A nanobody against a cyclophilin-like domain

The target is a cyclophilin TM1367-like domain-containing protein, and the binder is a nanobody. All structures and binding effects described here come from computation, not measurement.

Target sequence: MKIRITAGTVSVEAELASTPCAGAVAGVLPVTTSPNEWGDEFYFEVPVHMPLDNTATREVKAGDIGYWPPGNAVAIFFGPTPLSTGQDPVPASEVNIIGRITSDPGSLRNARGAGSIRLEPET

Starting nanobody: EVQLVESGGGLVQTGGSLRLSCTASGSISSFFFVGWYRQVPGTQYELVAGINSRGSIYYEDSVKGRFTISRDNAKNTLYLQMNSLKPEDTGMYYCAGLGNPRVKDSWGQGTQVTVSS

Predicted structure:
Amino acid sequence: MKIRITAGTVSVEAELASTPCAGAVAGVLPVTTSPNEWGDEFYFEVPVHMPLDNTATREVKAGDIGYWPPGNAVAIFFGPTPLSTGQDPVPASEVNIIGRITSDPGSLRNARGAGSIRLEPET
Amino acid sequence: EVQLVESGGGLVQTGGSLRLSCTASGSISSFFFVGWYRQVPGTQYELVAGINSRGSIYYEDSVKGRFTISRDNAKNTLYLQMNSLKPEDTGMYYCAGLGNPRVKDSWGQGTQVTVSS
């Protein structure tokens, strides 16, 4: 499923996977909320309650979109987090991989401090 | 801005118990998620247990049934009751809060837990 992510004035294109967790997140779109920041990661709570599945990993890349069960949160990775030792993001714990940014994830660095983030289906 | 201070670590034998405390300088419930992480030096941090802003509790599979997390909002204190301790539970235990737009994330200095065989 193709989606658009808008943080402040910055927009990126992304695609959600077809896993049950990705489908549950797709089912609550559109969402508009205030993003939390954790290094080069935006995260926010969604009304989705899913366990870790067979996509669960701590090995994520810039542009990955994850679902983090402890916070019922979507996480959007666009660079290093506070746990990173290199250029790759390191999540707080395992996340389900639910999608990927298909444009330039690095453009989200220009959206730090944004008051809002919106995820919506792209038609 | 919110400071977190851990206490209650120590040396115990296998099968023993410890209770960790984390006292916050502000509202412990203001974090997006607050919990306990552990690390053996040179390894990655492992999330052990936590409580989200709605009060839902998370446990890592290896500690389910042995550890109990709780929070006293009046005392701004997070607890971890650790029972049936094993040598693999040895590590530095950190209290950590993940932030939101109004509360910055915070990590404590850690408290050492050592479980001898």
């Amino acid at each position: 499923m193709k989606i658009r992510i808008t943080a402040g004035t910055v927009s990126v294109e992304a695609e959600l996977a077809s896993t049950p967790c990705a489908g549950a997140v797709a089912g609550v779109l559109p969402v508009t909320t205030s993003p939390n920041e954790w290094g080069d990661e935006f995260y926010f709570e969604v009304p989705v309650h899913m366990p870790l599945d067979n996509t669960a990993t701590r090995e994520v890349k810039a542009g990955d979109i994850g679902y983090w069960p402890p916070g019922n949160a979507v996480a959007i990775f666009f660079g290093p987090t506070p746990l990173s030792t290199g250029q790759d993001p390191v999540p707080a714990s395992e996340v389900n991989i639910i999608g990927r940014i298909t444009s330039d994830p690095g453009s989200l660095r220009n959206a730090r401090g944004a008051g809002s983030i919106r995820l919506e289906p792209e038609t | 801005e919110v400071q977190l201070v851990e206490s209650g670590g120590g040396l115990v034998q296998t099968g023993g118990s410890l209770r960790l405390s984390c006292t916050a300088s502000g509202s412990i419930s203001s974090f997006f998620f607050v919990g306990w992480y552990r690390q053996v030096p040179g390894t990655q941090y492992e999330l052990v247990a936590g409580i989200n802003s709605r009060g839902s509790i998370y446990y890592e599979d290896s500690v389910k049934g042995r550890f109990t997390i709780s929070r006293d909002n009046a005392k701004n204190t997070l607890y971890l009751q650790m029972n049936s301790l094993k040598p693999e539970d040895t590590g530095m235990y950190y209290c950590a809060g993940l932030g939101n737009p109004r509360v910055k994330d915070s990590w404590g200095q850690g408290t050492q837990v050592t479980v001898s065989s």

Residues are numbered sequentially along each chain, not by an antibody scheme. The site on the target includes the strand residues Tyr43, Glu45, Trp68, Asn72 and Ala73, and a helical turn from Pro69 to Gly71. Loops contribute Asn36 to Gly39, Pro82, Leu83, Ala92 and Ser93, among others.

At the start, the binder's CDR1 lays Phe32 and Phe33 on the strands and the turn. CDR2 supplies Arg54 and Tyr58, CDR3 supplies Leu98 and Gly99, and the framework adds Tyr45 and Leu47. Each step edits the incumbent, the best design so far, and is judged against it.

Step 1. With Tyr58 to Glu and Asn100 to Gln, the binder is predicted to engage the target far less strongly than the starting design, which remains the incumbent. Its Tyr58 rests on target Pro70, while Asn100 in CDR3 only grazes target Asn36. The variant cannot be placed reliably. Trading a ring against proline for a carboxylate is a plausible cost, but the two edits are not separated.

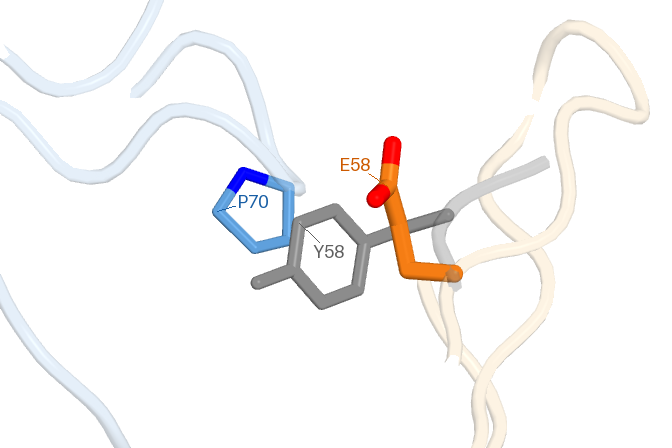
Tyr58 to Glu beside target Pro70, with the old side chain gray, the new one orange and the target blue. Throughout, dashed lines are the polar contacts of just the one model drawn; a bond that most other predictions lack is treated as absent in the text.

Step 2. The edits are Phe33 to Leu and Leu98 to Phe. Predicted affinity improves, and both are carried forward. In CDR1, Leu33 keeps the contacts with target Trp68 and Pro70. In CDR3, Phe98 retains target Trp38 and Trp68 and also reaches Ala92. Binder Gln44 gains a hydrogen bond to target Arg58. The ring at 98 may fill this aromatic patch more fully, although either edit could be responsible.

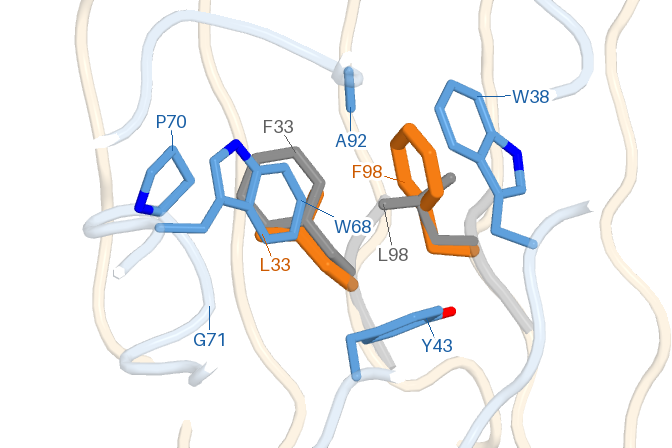
Leu98 to Phe and Phe33 to Leu, with target Trp38, Trp68, Pro70 and Ala92.

Step 3. After Tyr58 to Ile and Gly99 to Val, the modelled interface is far less stable, so the incumbent stays. Binder Tyr58 lies against target Pro70, and the backbone of Gly99 hydrogen-bonds to target Tyr43. No dependable binding geometry emerges for the variant. Isoleucine lacks a flat face, and valine may restrict a backbone conformation open to glycine.

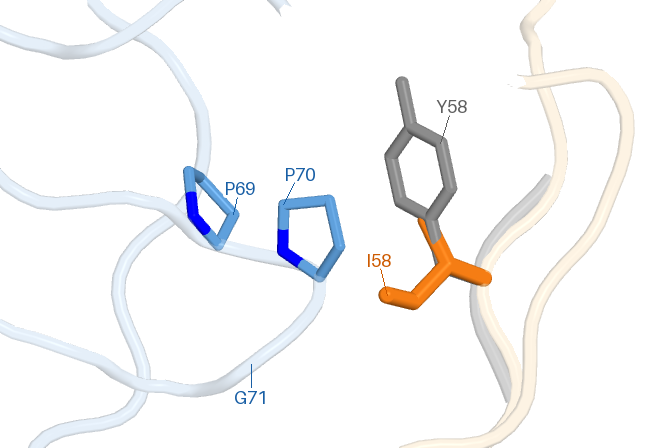
Tyr58 to Ile, laid onto the earlier design's pose, with target Pro69, Pro70 and Gly71.

Step 4. Ser53 to Ala with Asp105 to Asn is, by prediction, probably much looser than the incumbent, and is dropped. In CDR2, position 53 loses its faint touch on target Glu45. In CDR3, Asp105 only skims target Glu37, Trp38 and Tyr43, whereas Asn105 hydrogen-bonds to the Glu37 backbone. Meanwhile the bond from binder Gln44 to target Arg58 disappears. These small exchanges do not readily explain so large a loss.

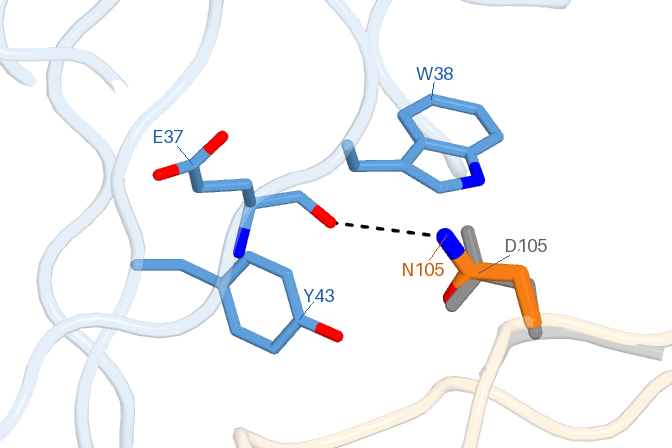
Asp105 to Asn, with target Glu37, Trp38 and Tyr43.

Step 5. The Phe98 to Ile variant is expected to engage the target far less strongly than the incumbent, and is set aside. The binder's ring spans target Trp38, Trp68 and Ala92, and with isoleucine the complex becomes uncertain. This single edit suggests that hydrophobicity is not enough: a shorter, branched side chain probably cannot cover the same surface.

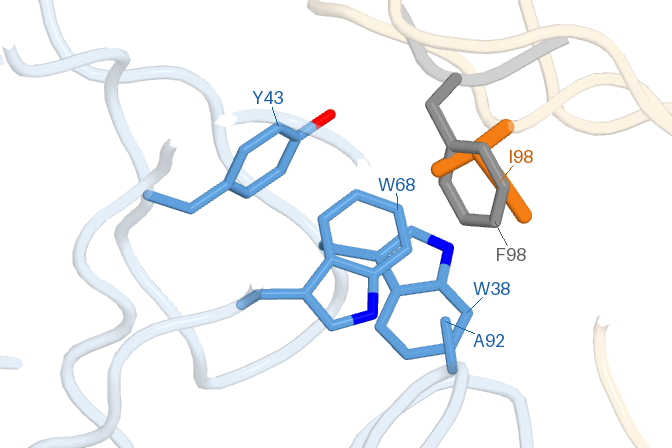
Phe98 to Ile, with target Trp38, Tyr43, Trp68 and Ala92.

Step 6. Tyr58 to Phe is paired with Asn100 to Val. Computed affinity worsens sharply, and neither edit is kept. Binder Phe58 still meets target Pro70, while position 100 loses its marginal contact with target Asn36. Elsewhere, binder Phe98 parts from target Trp68 and Ala92. The damage may therefore be indirect, through a shift in how CDR3 sits.

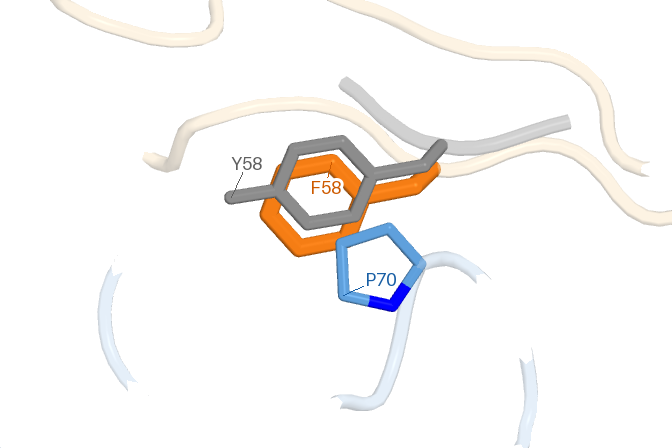
Tyr58 to Phe beside target Pro70.

Step 7. After Leu33 to Val and Val34 to Met, both in CDR1, the modelled interface is plausibly more stable, and the variant becomes the incumbent. Val33 holds target Trp68 and Pro70 as leucine does, and neither residue at 34 makes a lasting contact. Binder Tyr58 now also reaches target Pro69, and binder Asp105 hydrogen-bonds to target Trp38, although Phe98 leaves target Trp68. The pair may let the nanobody settle differently, with neither edit's share known.

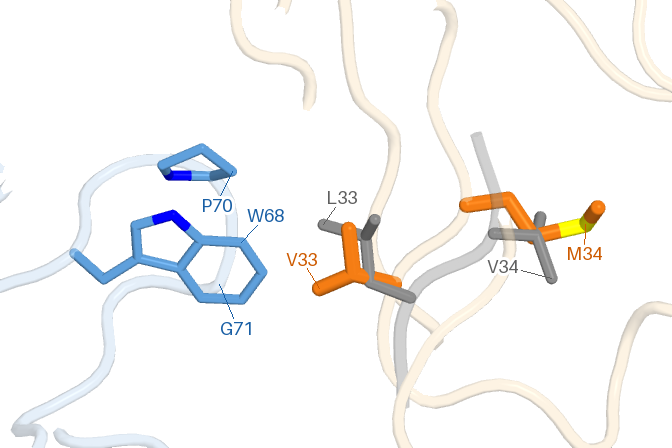
Leu33 to Val and Val34 to Met, with target Trp68, Pro70 and Gly71.

Step 8. Val33 to Phe with Gly99 to Phe gives a complex predicted to be much looser than the incumbent's, and is discarded. Binder Phe33 still touches target Trp68 and Pro70, but position 99 loses its backbone bond to target Tyr43. Binder Tyr58 and Phe98 lose target Pro69 and Ala92 respectively, while binder Asn52 gains a hydrogen bond to target Asn72. Two added rings may be too bulky for the previous fit.

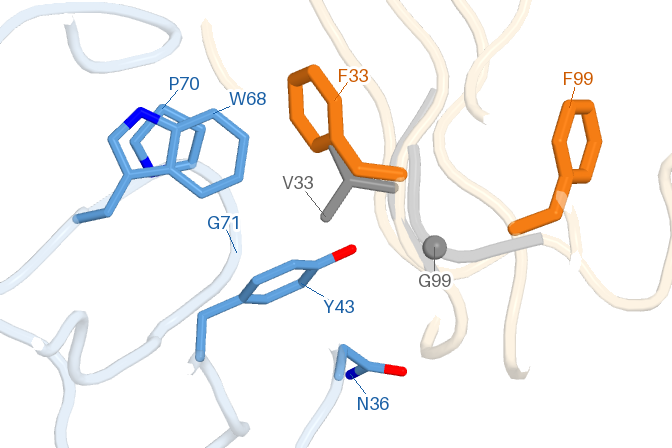
Val33 to Phe and Gly99 to Phe, with target Asn36, Tyr43, Trp68 and Pro70.

Step 9. The Lys104 to Tyr variant is predicted to engage the target more strongly than the incumbent, and replaces it. Lysine at this CDR3 position hardly reaches target Glu37. Tyrosine lies against target Glu37, Trp38, Gly39 and Pro82. A lysine near a glutamate looks complementary, but a ring spanning two loops probably buries more surface than a flexible, solvated chain.

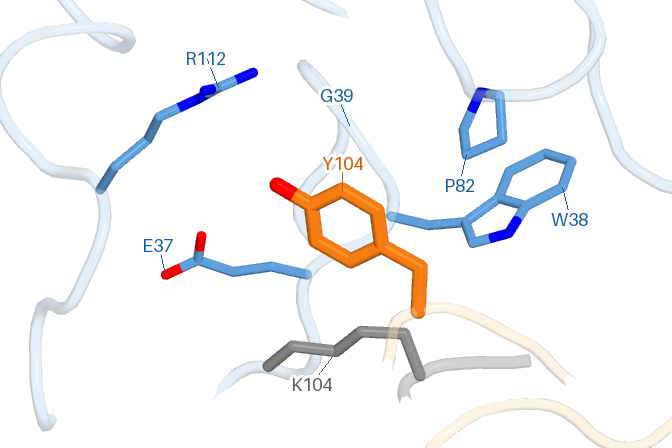
Lys104 to Tyr, with target Glu37, Trp38, Gly39 and Pro82.

Step 10. The edits are Tyr58 to Phe and Asp105 to Glu. Predicted affinity worsens, and the incumbent stands. Binder Phe58 keeps target Pro69 and Pro70 and adds Leu52. Binder Glu105 preserves the hydrogen bond to target Trp38 and also leans on that residue. The contacts do not explain the decline, which could reflect the missing hydroxyl or the cost of ordering a longer acid.

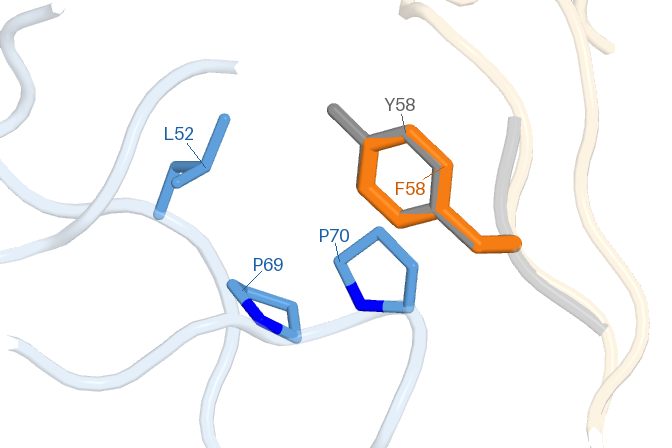
Tyr58 to Phe, with target Leu52, Pro69 and Pro70.

Step 11. After Asp105 to Asn alone, the interface is expected to be far less stable, and aspartate is retained. In the incumbent it hydrogen-bonds to target Trp38, whereas the variant finds no convincing placement. Since the two side chains are similar in size, the carboxylate probably matters, perhaps as the stronger acceptor for an indole NH.

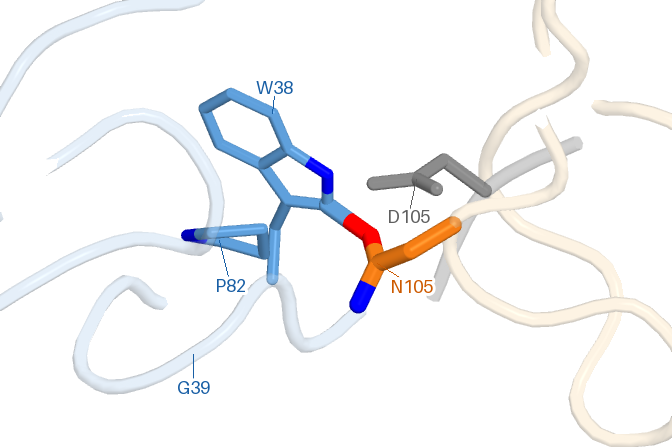
Asp105 to Asn, with target Trp38, Gly39 and Pro82.

Step 12. Ser56 to Asn is probably indistinguishable from the incumbent in computed affinity, and is not adopted. Serine at this CDR2 position just brushes target Asn72. Asparagine forms a hydrogen bond with it, as does binder Asn52. Such bonds may do little more than replace those the same groups make with water.

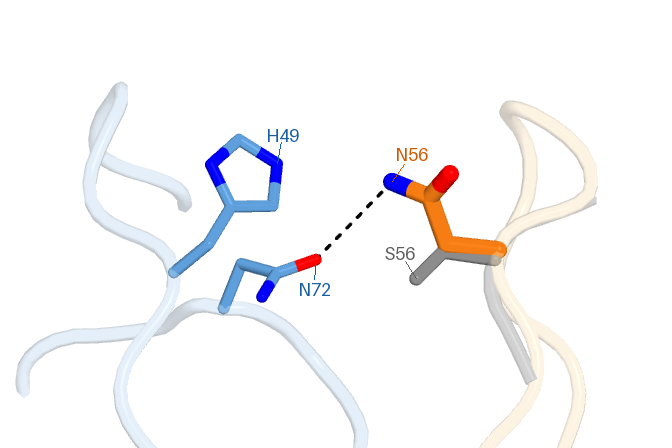
Ser56 to Asn, with target His49 and Asn72.

Step 13. With Asn52 to Ser and Tyr58 to Trp, the binder is predicted to engage the target far less strongly, leaving the incumbent in place. In CDR2, Asn52 lightly touches target Glu45 and Pro70 to Asn72, and serine grazes only Pro70. Trp58 keeps target Pro69 and Pro70, yet binder Tyr104 loses target Glu37, Trp38 and Gly39. Reshaping CDR2 may tilt the nanobody enough to lift part of CDR3.

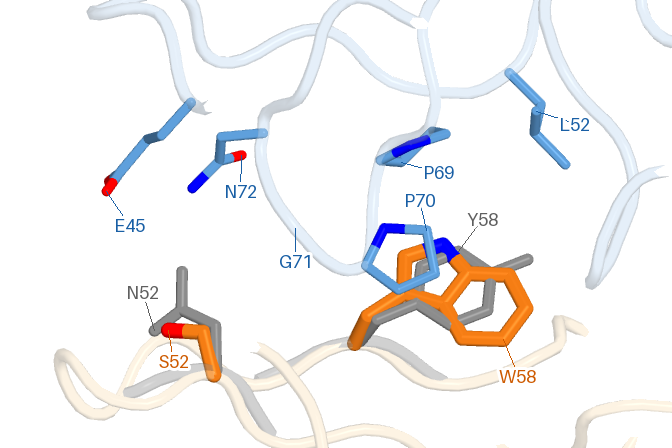
Tyr58 to Trp and Asn52 to Ser, with target Glu45, Pro69, Pro70 and Asn72.

Step 14. Tyr58 to Arg is paired with Tyr104 to Phe. Modelled affinity falls steeply, and both tyrosines stay. In the incumbent, Tyr58 covers target Pro69 and Pro70, and Tyr104 covers target Glu37 to Gly39 and Pro82. The variant's position is unresolved. A charge against the prolines seems the harsher change, but a role for the hydroxyl at 104 cannot be excluded.

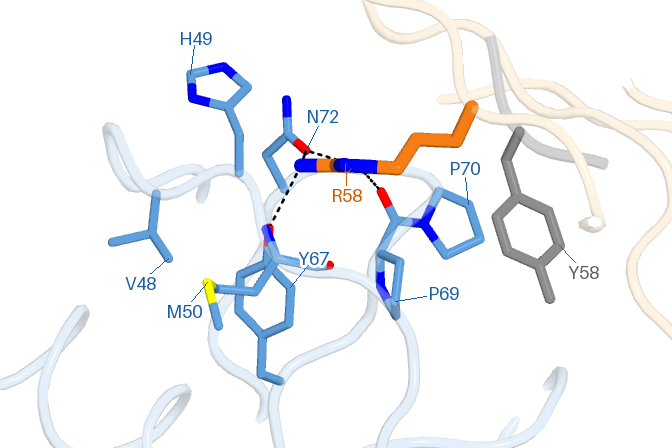
Tyr58 to Arg, with target His49, Tyr67, Pro69, Pro70 and Asn72.

Step 15. After Phe32 to Tyr and Asp105 to Ala, the computed interface is far less stable, and the pair is rejected. Binder Phe32 nestles among target Tyr43, Glu45, Gly71 and Ala73, where a hydroxyl may be hard to accommodate. Alanine cannot make the side-chain bond to target Trp38, which step 11 suggests could be damaging by itself. The variant yields no trustworthy structure to distinguish these effects.

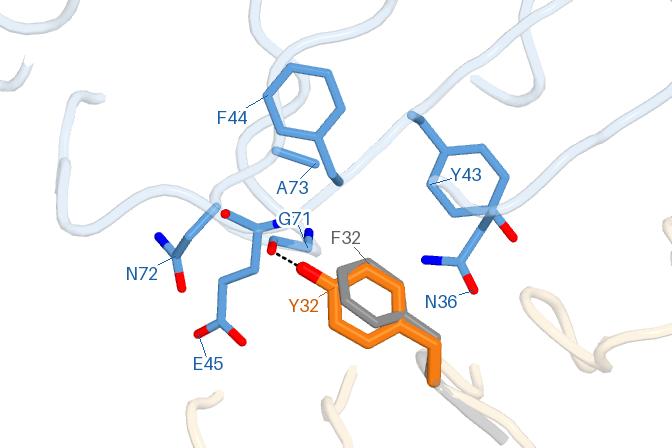
Phe32 to Tyr, with target Tyr43, Glu45, Gly71 and Ala73.

Step 16. Arg54 to His with Gly99 to Leu is expected to bind much more loosely than the incumbent, and is not kept. Binder Arg54 forms a salt bridge with target Glu45, which the shorter, mostly neutral histidine is unlikely to match. Leucine may disturb the backbone bond from position 99 to target Tyr43. Both explanations are tentative, since the variant has no well-defined binding mode.

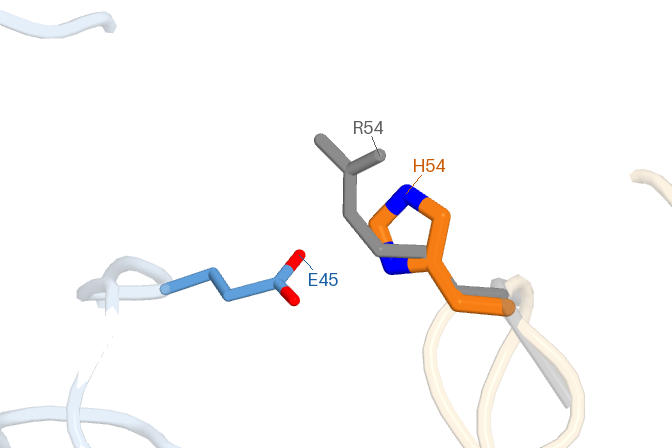
Arg54 to His beside target Glu45.

Step 17. The variant with Phe32 to Gln and Phe98 to Ile is predicted to engage the target far less strongly, and the incumbent remains. One ring is removed from the patch around target Tyr43, the other from target Trp38 and Ala92, and the new contacts cannot be assigned. Isoleucine at 98 is costly alone in step 5, so this says little about glutamine at 32.

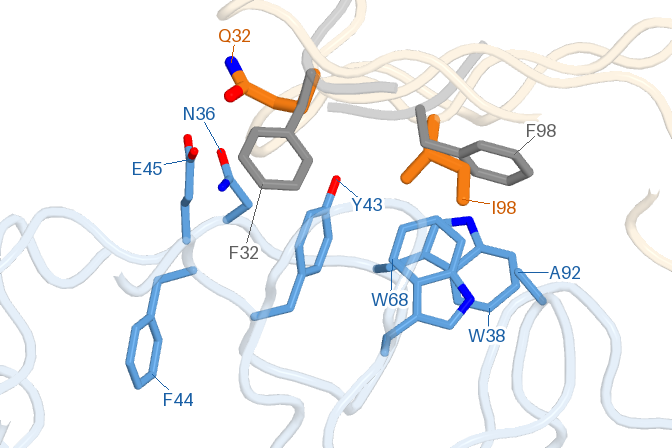
Phe32 to Gln and Phe98 to Ile, with target Trp38, Tyr43, Glu45 and Ala92.

Step 18. The edit is Phe98 to Val. Predicted affinity worsens greatly, and phenylalanine stays. The binder's ring bridges target Trp38 and Ala92, while the valine variant cannot be positioned with confidence. As with isoleucine, a short, branched side chain probably lacks the necessary reach and flat surface.

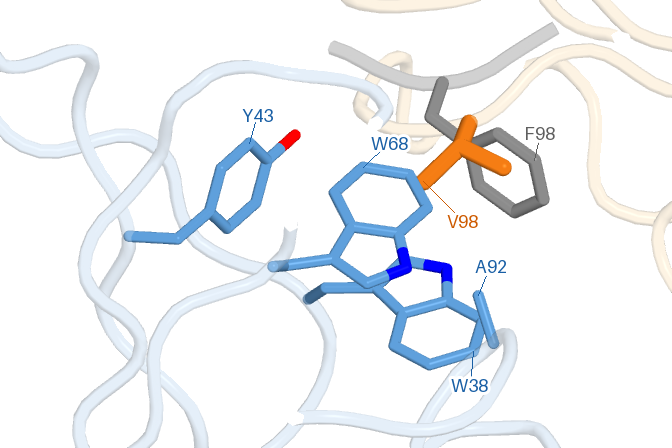
Phe98 to Val, with target Trp38, Tyr43, Trp68 and Ala92.

The best design overall is the incumbent from step 9. It differs from the start by Phe33 to Val, Val34 to Met, Leu98 to Phe and Lys104 to Tyr. Its predicted binding is far better, and its interface is modelled with confidence.

Final nanobody: EVQLVESGGGLVQTGGSLRLSCTASGSISSFFVMGWYRQVPGTQYELVAGINSRGSIYYEDSVKGRFTISRDNAKNTLYLQMNSLKPEDTGMYYCAGFGNPRVYDSWGQGTQVTVSS

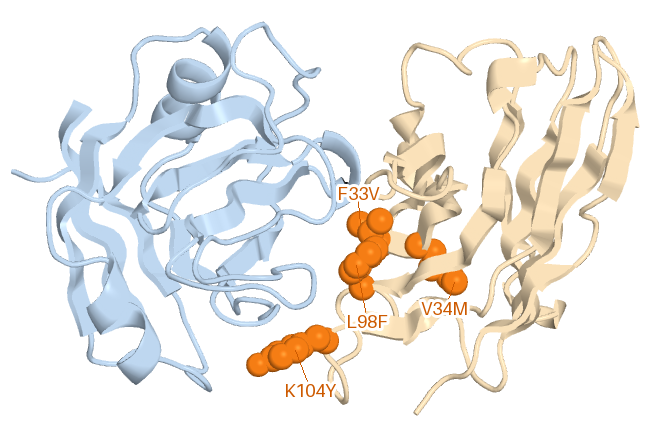
The whole final complex, with the target pale blue, the binder pale orange and the side chains that differ from the start as orange spheres.

The predictions favor a binder that sets aromatic rings against the target's loops and nonpolar patches, supported by a few polar bonds. The clearest evidence comes from single edits in CDR3: Phe98 against target Trp38 and Ala92, Tyr104 across target Glu37 to Gly39 and Pro82, and Asp105 bonded to target Trp38.

Paired edits give less certain support for Phe32 beside target Tyr43, a compact Val33 on target Trp68 and Pro70 accompanied by binder Met34, Arg54 opposite target Glu45, Tyr58 over target Pro69 and Pro70, and Gly99 with its backbone bonded to target Tyr43. The unedited framework also takes part, with Tyr37 hydrogen-bonded to the backbone of target Ala92 and Leu47 against target Pro70 and Ser93.

On the binder, the predictions argue against isoleucine or valine at 98 and a neutral residue at 105 and, more tentatively, against bulk at 99 or replacement of Tyr58. They do not reliably reward extra hydrogen bonds, and they favor keeping CDR3 seated around target Trp38.